# A minibinder for a Verrucomicrobiaceae carrier domain

The binder covers a surface of short helices and connecting loops on a carrier domain-containing protein from Verrucomicrobiaceae. Leucine, isoleucine, valine and phenylalanine side chains lie there among serines, acidic residues and exposed backbone. The binder, a helical protein of 69 residues, lays its first helix across this surface, with its second helix alongside.

Target sequence: MSSNPNRDPETLRRTLLTLVNEELPRLHGRTPQDWPPVSSDTQLFETGRLDSLSILHLIGAIEDHTGQPVPDWLVSMKYFQSIETITQTFGHEPTHSNA

Starting binder sequence: SRYFSPETHIRIFKRFLEMEGAAEKYKGNKEEAIKKIRSLRERAKEVFPPDVAKELDPEFEKLLKELEN

A model of the two together, with the target as the first chain:
């Protein structure tokens, strides 16, 4: 019972979905009609939903979730392709064996 | 994030900006890259505290000049 309960991948996924679908559009001056919500599988950079500036918001949310800085070698578009990819990279828990 | 310094955020931003800029240059579309950087600059004023956005603005100007050349 002594693990980090805030390191749940689903909590990170929900946080990132809210950030991408609600907070970032508001900051970009976008409406839901102009900027439809993404799913966890949406390619964020290729669709223009994520860019070099908005990634800082996601990194902040990730670091809040993990309690540690994102390592430099993970600071790349490869690991930020989609919310699912981010969740697998940063929200992953080694509990899948008995889930 | 309040866990880390503004210097860390600037470093991460510069790394992603470099990678995004390089990807756009590789695609061979300078005009598209310039449009993206201008859009990023405008959004920085809405996203970050004014003192942070002000610190980043010279970086945007420098990159825009490099992309035009």
């Amino acid at each position: 019972m002594s693990s980090n309960p805030n390191r749940d991948p689903e909590t990170l996924r929900r946080t990132l979905l809210t950030l991408v679908n609600e907070e970032l559009p508001r900051l970009h001056g976008r409406t839901p009609q102009d900027w439809p919500p993404v799913s966890s599988d949406t390619q964020l950079f290729e669709t223009g939903r994520l860019d070099s500036l908005s990634i800082l918001h996601l990194i902040g949310a990730i670091e809040d979730h993990t309690g540690q800085p994102v390592p430099d070698w993970l600071v790349s578009m490869k690991y930020f392709q989609s919310i699912e990819t981010i969740t697998q990279t940063f929200g992953h828990e080694p509990t899948h064996s008995n889930a | 994030s309040r866990y880390f310094s503004p210097e860390t955020h600037i470093r991460i931003f510069k790394r992603f900006l470099e990678m995004e800029g390089a990807a756009e240059k590789y695609k061979g579309n300078k005009e598209e890259a310039i449009k993206k950087i201008r859009s990023l600059r405008e959004r920085a004023k809405e996203v970050f505290p004014p003192d942070v956005a002000k610190e980043l603005d010279p970086e945007f100007e420098k990159l825009l000049k490099e992309l035009e050349n």

All structures and effects on binding are computed rather than measured. Each mutant is made from, and compared with, the best design so far, called the template.

## The Asp51–Ser52 loop and the margins

The Glu20→Gly mutant has a far lower predicted affinity than the starting design. In the template, the binder's Glu20 rests against target Asp51 and hydrogen-bonds to Ser52, including its backbone. Glycine has no side chain to do this and also favors helix poorly. The mutant cannot be placed reliably on the target.

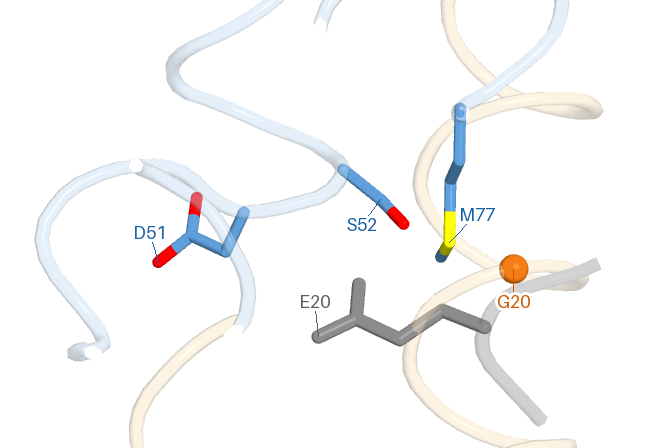
Glu20→Gly near target Asp51, Ser52 and Met77, with the mutant laid onto the template's pose; in the close-ups the old side chain is gray, the new one orange and the target blue. Throughout, dashed lines are the polar contacts of just the one model drawn; the description keeps to bonds found in a majority of the models.

With His9→Ile and Ile37→Leu introduced, predicted affinity falls. The binder's His9 only grazes target Leu56 and Glu63, and its Ile37, in the second helix, makes no lasting contact. Such sparse contacts do not explain the loss, and the mutant's position is uncertain.

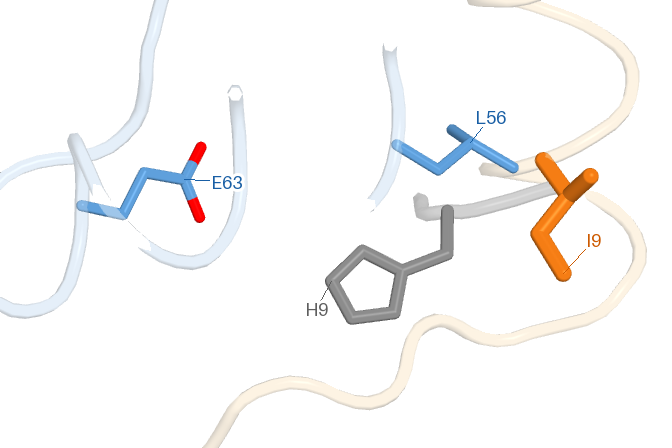
His9→Ile, with target Leu56 and Glu63.

Once His9→Ile and Val47→Asp are in the sequence, affinity is expected to be lower. The binder's Val47, late in the second helix, has no persistent contact, and again no dependable complex emerges. Aspartate may be unwelcome near target Leu53, but both this mutant and the last carry Ile9, which could equally be responsible.

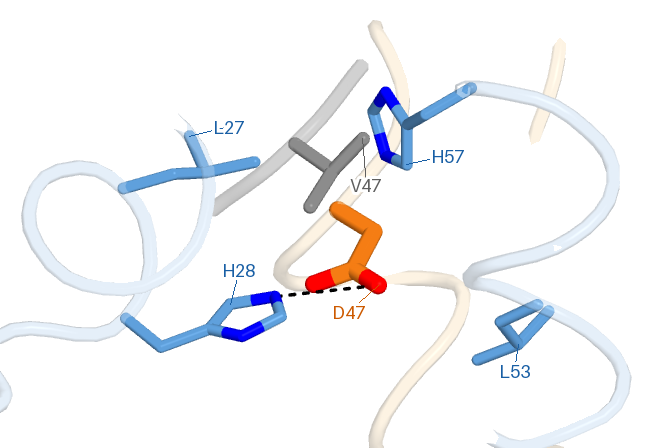
Val47→Asp, with target Leu27, His28, Leu53 and His57.

In the event of Glu20→Gln, affinity will probably drop sharply, according to the model. Glutamine keeps the length of glutamate and can still hydrogen-bond, yet the binding mode is unresolved. Together with the glycine result, this suggests that target Ser52 needs the charged carboxylate, a strong acceptor for hydroxyl and backbone NH groups.

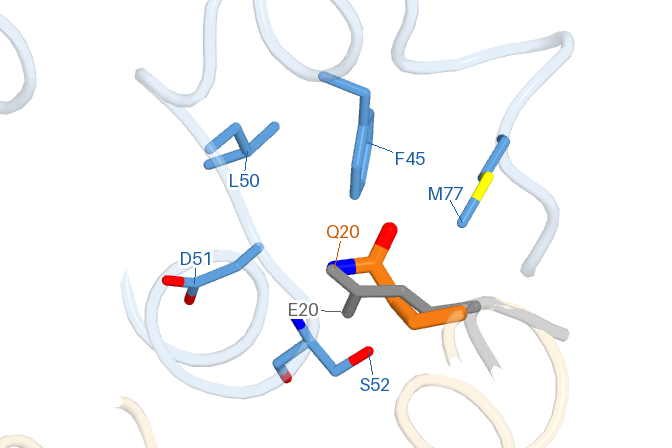
Glu20→Gln, laid onto the template's pose, with target Phe45, Leu50, Asp51, Ser52 and Met77.

## The first helix along Glu63, Asp72 and Val75

On the computed evidence, Ile12→Arg with Ala23→Met is a gain for binding, and this mutant becomes the template. The binder's Ile12 lies against target Ile59 and Val75. Arginine keeps that packing while adding a salt bridge to Glu63 and a hydrogen bond to the Val70 backbone. Further along the helix, Met23 reaches target Phe45 and Glu46, where alanine has no stable contact. Either change may supply the gain, which comes although the binder's Phe4 leaves target Gln68 and Pro69 and its Arg15 loses a salt bridge to Asp72.

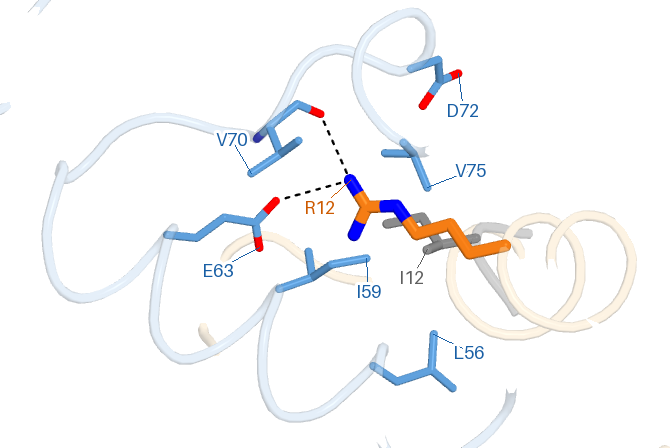
Ile12→Arg, with target Leu56, Ile59, Glu63, Val70, Asp72 and Val75.

For binding, Arg2→Met with Arg12→Lys is predicted to be very harmful. The binder's Arg2 only brushes target Asp64, whereas its Arg12 links Glu63 to the Val70 backbone. Lysine keeps the charge but may span those partners less well than a broad guanidinium group. The mutant has no trustworthy placement, and the loss of Arg2 could also contribute.

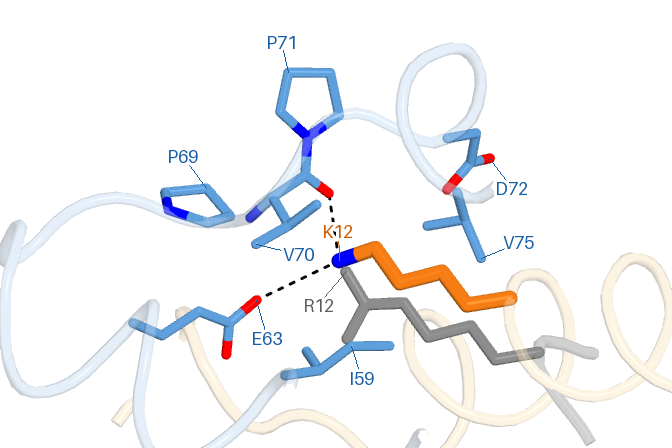
Arg12→Lys, with target Ile59, Glu63, Pro69, Val70, Pro71, Asp72 and Val75.

The mutant carrying His9→Arg and Phe60→Ile appears, in the model, to bind far more weakly than the template. The binder's His9 sits at the fringe of target Leu56, and its Phe60, in the third helix, has no regular contact. Shrinking that phenylalanine might disturb the binder's own fold, but no clear complex is available to show a cause.

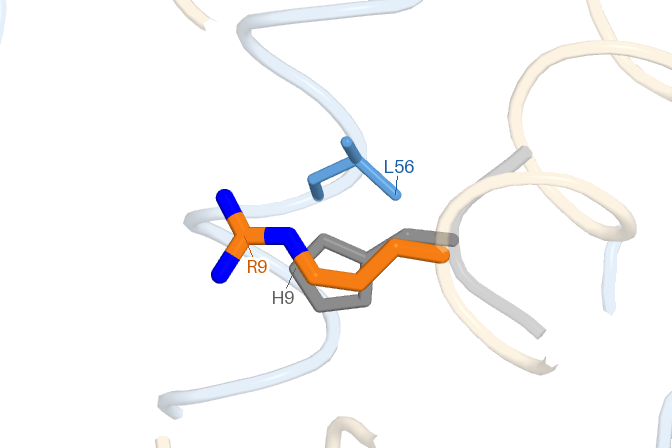
His9→Arg, with target Leu56.

With Ser1→Asn and Arg15→Met introduced, computed affinity falls steeply. The binder's Ser1 just meets target Gly60 and Glu63, while its Arg15 hydrogen-bonds to the Val75 backbone. Methionine offers length without a side-chain donor, which may account for the unsettled binding mode, though the two changes are not separated.

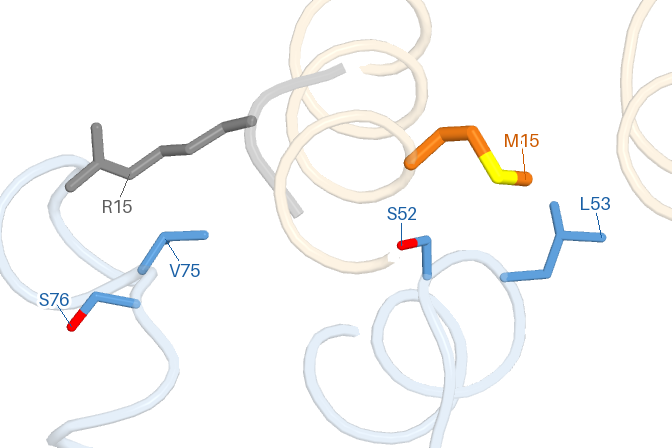
Arg15→Met, laid onto the template's pose, with target Ser52, Leu53, Val75 and Ser76.

Once Arg15→Lys and Lys27→Met are in place, affinity is expected to be higher, and both pass into the template. The binder's Lys15 preserves the bond to the target's Val75 backbone, adds one to the Asp72 backbone and packs against Val75. An amine on a flexible chain suits such exposed carbonyls. At binder position 27, a hydrogen bond to the target's Glu46 backbone gives way to packing on that residue. The credit cannot be divided.

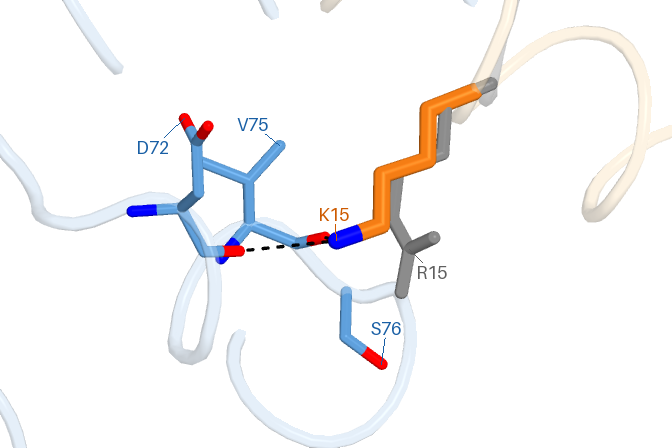
Arg15→Lys, with target Asp72, Val75 and Ser76.

## The central patch and its neighbors

With Phe16→Ile, predicted affinity decreases greatly. The binder's Phe16 lies among target Phe45, Ser52, Ile55, Ile59, Val75, Ser76, Met77 and Phe80, and its backbone hydrogen-bonds to Ser52. Isoleucine is hydrophobic too, but shorter and branched near the backbone, so it probably cannot fill the space of the ring. The model finds no convincing fit.

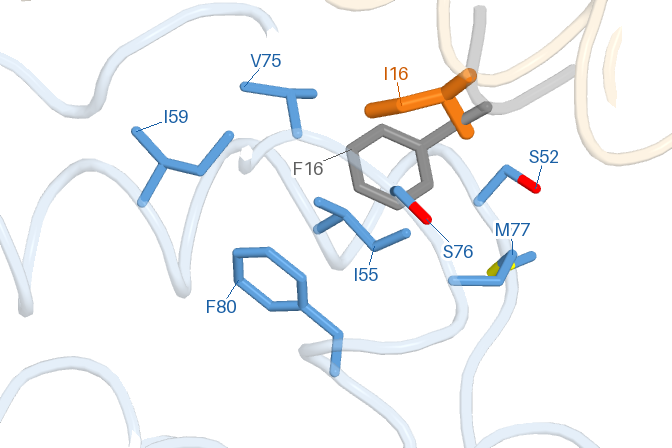
Phe16→Ile, with target Ser52, Ile55, Ile59, Val75, Ser76, Met77 and Phe80.

By the same kind of prediction, Lys15→Asn is a large loss for binding. Asparagine keeps none of the lysine's contacts with target Asp72 and Val75, and the binder's Met23 also slips off Glu46. Since asparagine can donate hydrogen bonds, the likely shortcoming is reach, charge or both.

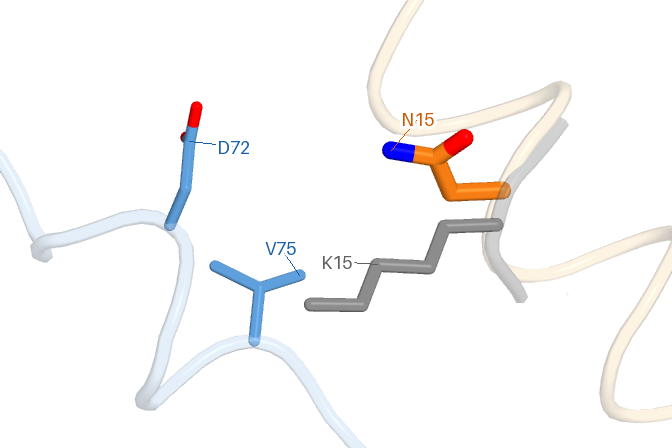
Lys15→Asn, with target Asp72 and Val75.

For modelled binding, Arg12→Phe with Phe48→Tyr is highly detrimental. A rigid ring at binder position 12 cannot make the polar links to target Glu63 and Val70, and may crowd Ile59 and Val75. The binder's Phe48, in the loop after the second helix, gains a hydroxyl where it meets hydrophobic target Leu53. With the complex poorly defined, either change could be the cause.

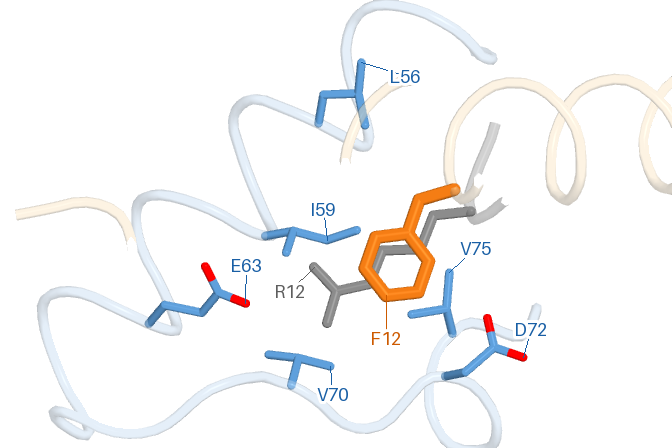
Arg12→Phe, with target Leu56, Ile59, Glu63, Val70, Asp72 and Val75.

The Met27→Gln and Leu40→Phe mutant has a much lower computed affinity than the template. The binder's Met27 leans on target Glu46, and its Leu40, in the second helix, fits against Asp51 and Leu53. Phenylalanine may be too bulky there, or glutamine too polar for the packing on Glu46. The mutant's orientation is too doubtful to decide.

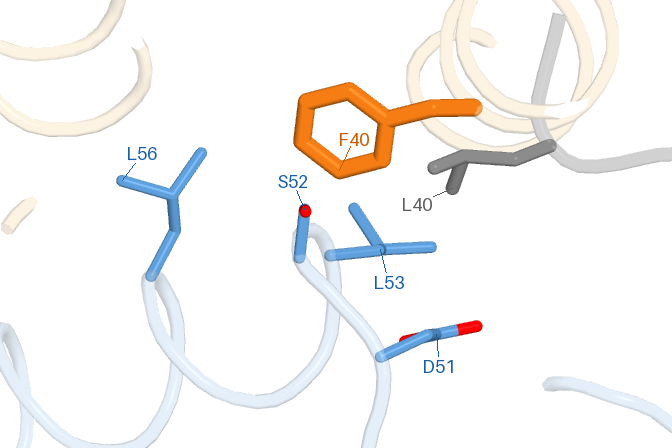
Leu40→Phe, with target Asp51, Ser52, Leu53 and Leu56.

With Met19→Glu introduced, predicted affinity rises, and the template takes up the change. The binder's Met19 simply packs against target Ser76 and Met77. Glutamate retains that packing and adds hydrogen bonds to Ser76 and the Met77 backbone, plausibly satisfying polar groups that methionine merely covers. The gain survives some loosening nearby: the binder's Lys15 loses its Asp72 bond and its packing on Val75, and Phe16 parts from target Phe45.

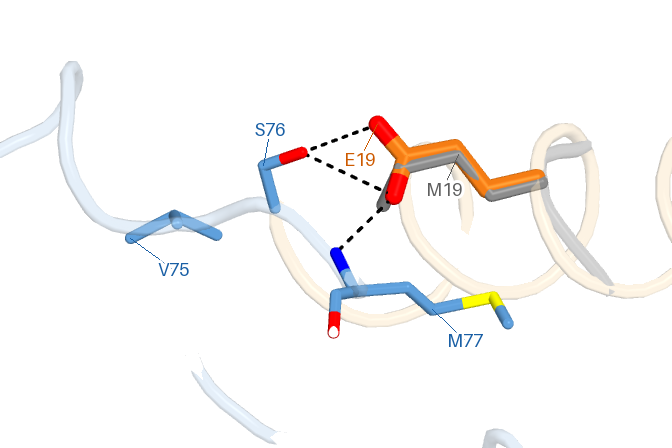
Met19→Glu, with target Val75, Ser76 and Met77.

## His28 and the helix from Leu53 to Glu63

Once Phe4→Met and His9→Arg are in the sequence, affinity is predicted to be higher, and both are carried forward. In the binder's N-terminal loop, Phe4 hardly reaches target Glu63, whereas flexible Met4 settles on hydrophobic Leu56 and Ile59. Binder position 9 goes from packing on Leu56 to only skimming it. The contacts point toward Met4, without isolating it. Arg9 is tolerated in this setting, which casts suspicion on Phe60→Ile in the earlier pairing.

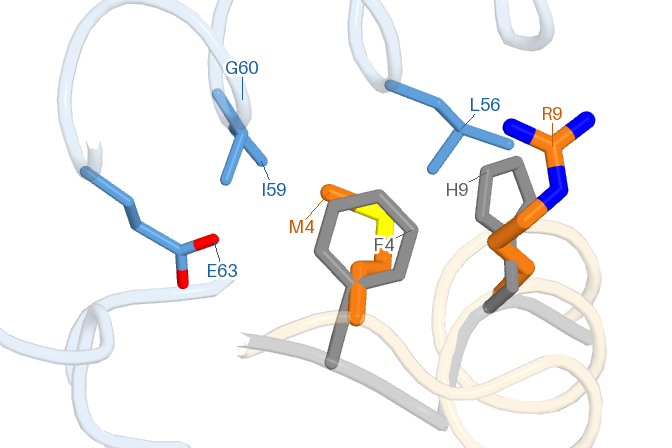
Phe4→Met and His9→Arg, with target Leu56, Ile59, Gly60 and Glu63.

In the event of Arg11→Glu with Arg43→Tyr, affinity is expected to decrease. The binder's Arg11 forms a salt bridge with target Asp72, which a like-charged glutamate cannot keep. Its Arg43, in the second helix, pairs with target Asp51, hydrogen-bonds to His28 and packs on His28 and Leu53, while tyrosine retains only a glancing touch on Leu53. The binder's Lys15 regains packing on Val75, apparently too little to offset the lost charge pairs.

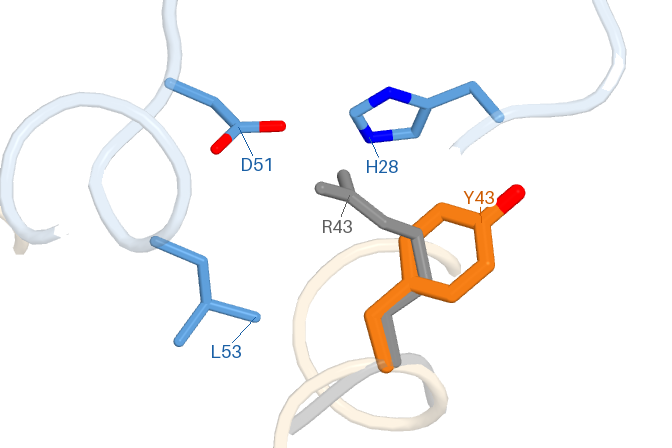
Arg43→Tyr, with target His28, Asp51 and Leu53.

As modelled, Arg43→Lys with Phe48→Leu is a severe loss for binding. The binder's Lys43 keeps the salt bridge to target Asp51 and the packing on Leu53 but no longer engages His28. Its Leu48 still meets Leu53, with a smaller side chain. The missing His28 contacts may matter, but tyrosine also loses them in a milder outcome, so they do not readily explain the size of this one.

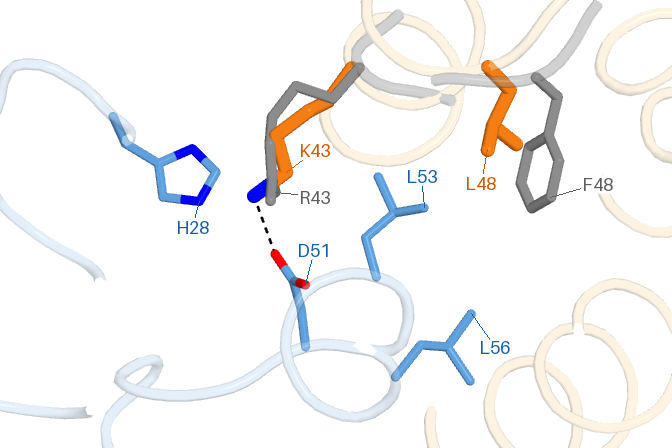
Arg43→Lys and Phe48→Leu, with target His28, Asp51, Leu53 and Leu56.

For predicted binding, Arg12→Leu with Leu17→Phe makes little difference, and the template stays. The binder's Leu12 gives up the links to target Glu63 and Val70 but packs on Leu56, Ile59 and Val75. Its Phe17 keeps the backbone hydrogen bond to Ser52. Elsewhere in the binder, Phe13 leaves target Leu56, and Lys15 trades its Val75 hydrogen bond for packing. Aliphatic packing may thus stand in for the polar links of Arg12, unless Phe17 masks a cost.

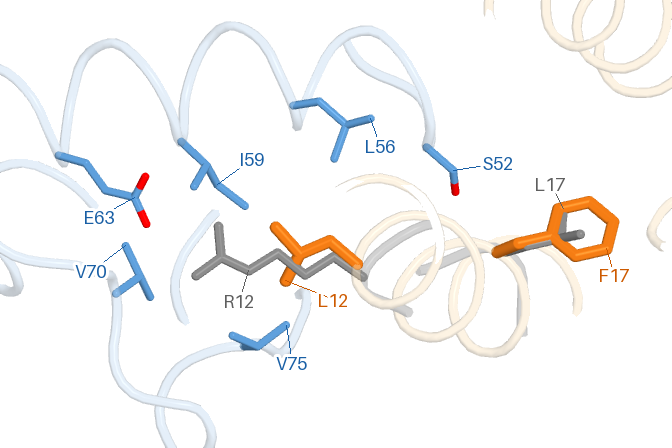
Arg12→Leu and Leu17→Phe, with target Ser52, Leu56, Ile59, Glu63, Val70 and Val75.

## What the target asks of a binder

The best design carries Phe4→Met, His9→Arg, Ile12→Arg, Arg15→Lys, Met19→Glu, Ala23→Met and Lys27→Met. Its interface is modelled with confidence, and its predicted binding is far better than that of the starting design.

Final binder sequence: SRYMSPETRIRRFKKFLEEEGAMEKYMGNKEEAIKKIRSLRERAKEVFPPDVAKELDPEFEKLLKELEN

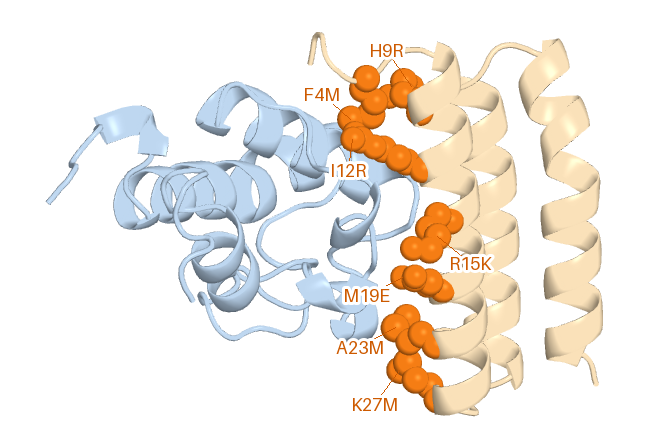
The final complex, with the target pale blue, the binder pale orange and the side chains that differ from the start as orange spheres.

The predictions favor a hydrophobic center ringed by polar side chains that reach the target's backbone. The best evidence comes from single changes in the binder. Position 16 favors an aromatic ring in the patch around target Ile55, Val75 and Phe80. Positions 20 and 19 favor glutamates, directed at target Ser52 and at Ser76 and Met77, respectively. Position 15 favors a long, basic side chain near the target's Val75 backbone.

Paired changes give more tentative guidance. Binder position 12 accepts arginine, reaching target Glu63 and Val70, or apparently leucine, packing on the hydrophobic surface. The favored design has Arg11 facing target Asp72 and Arg43 between Asp51 and His28. Its Met4 and Met23 extend the packing at either end, while Phe13, Leu40, Val47 and Phe48 cover target Leu53.

The predictions argue against removing the carboxylate at binder position 20, replacing the ring at 16 with isoleucine, or putting a short, neutral side chain at 15. They also urge caution with lysine or phenylalanine at 12, with replacing Arg43, and with altering residues such as Phe60 that may support the fold without touching the target.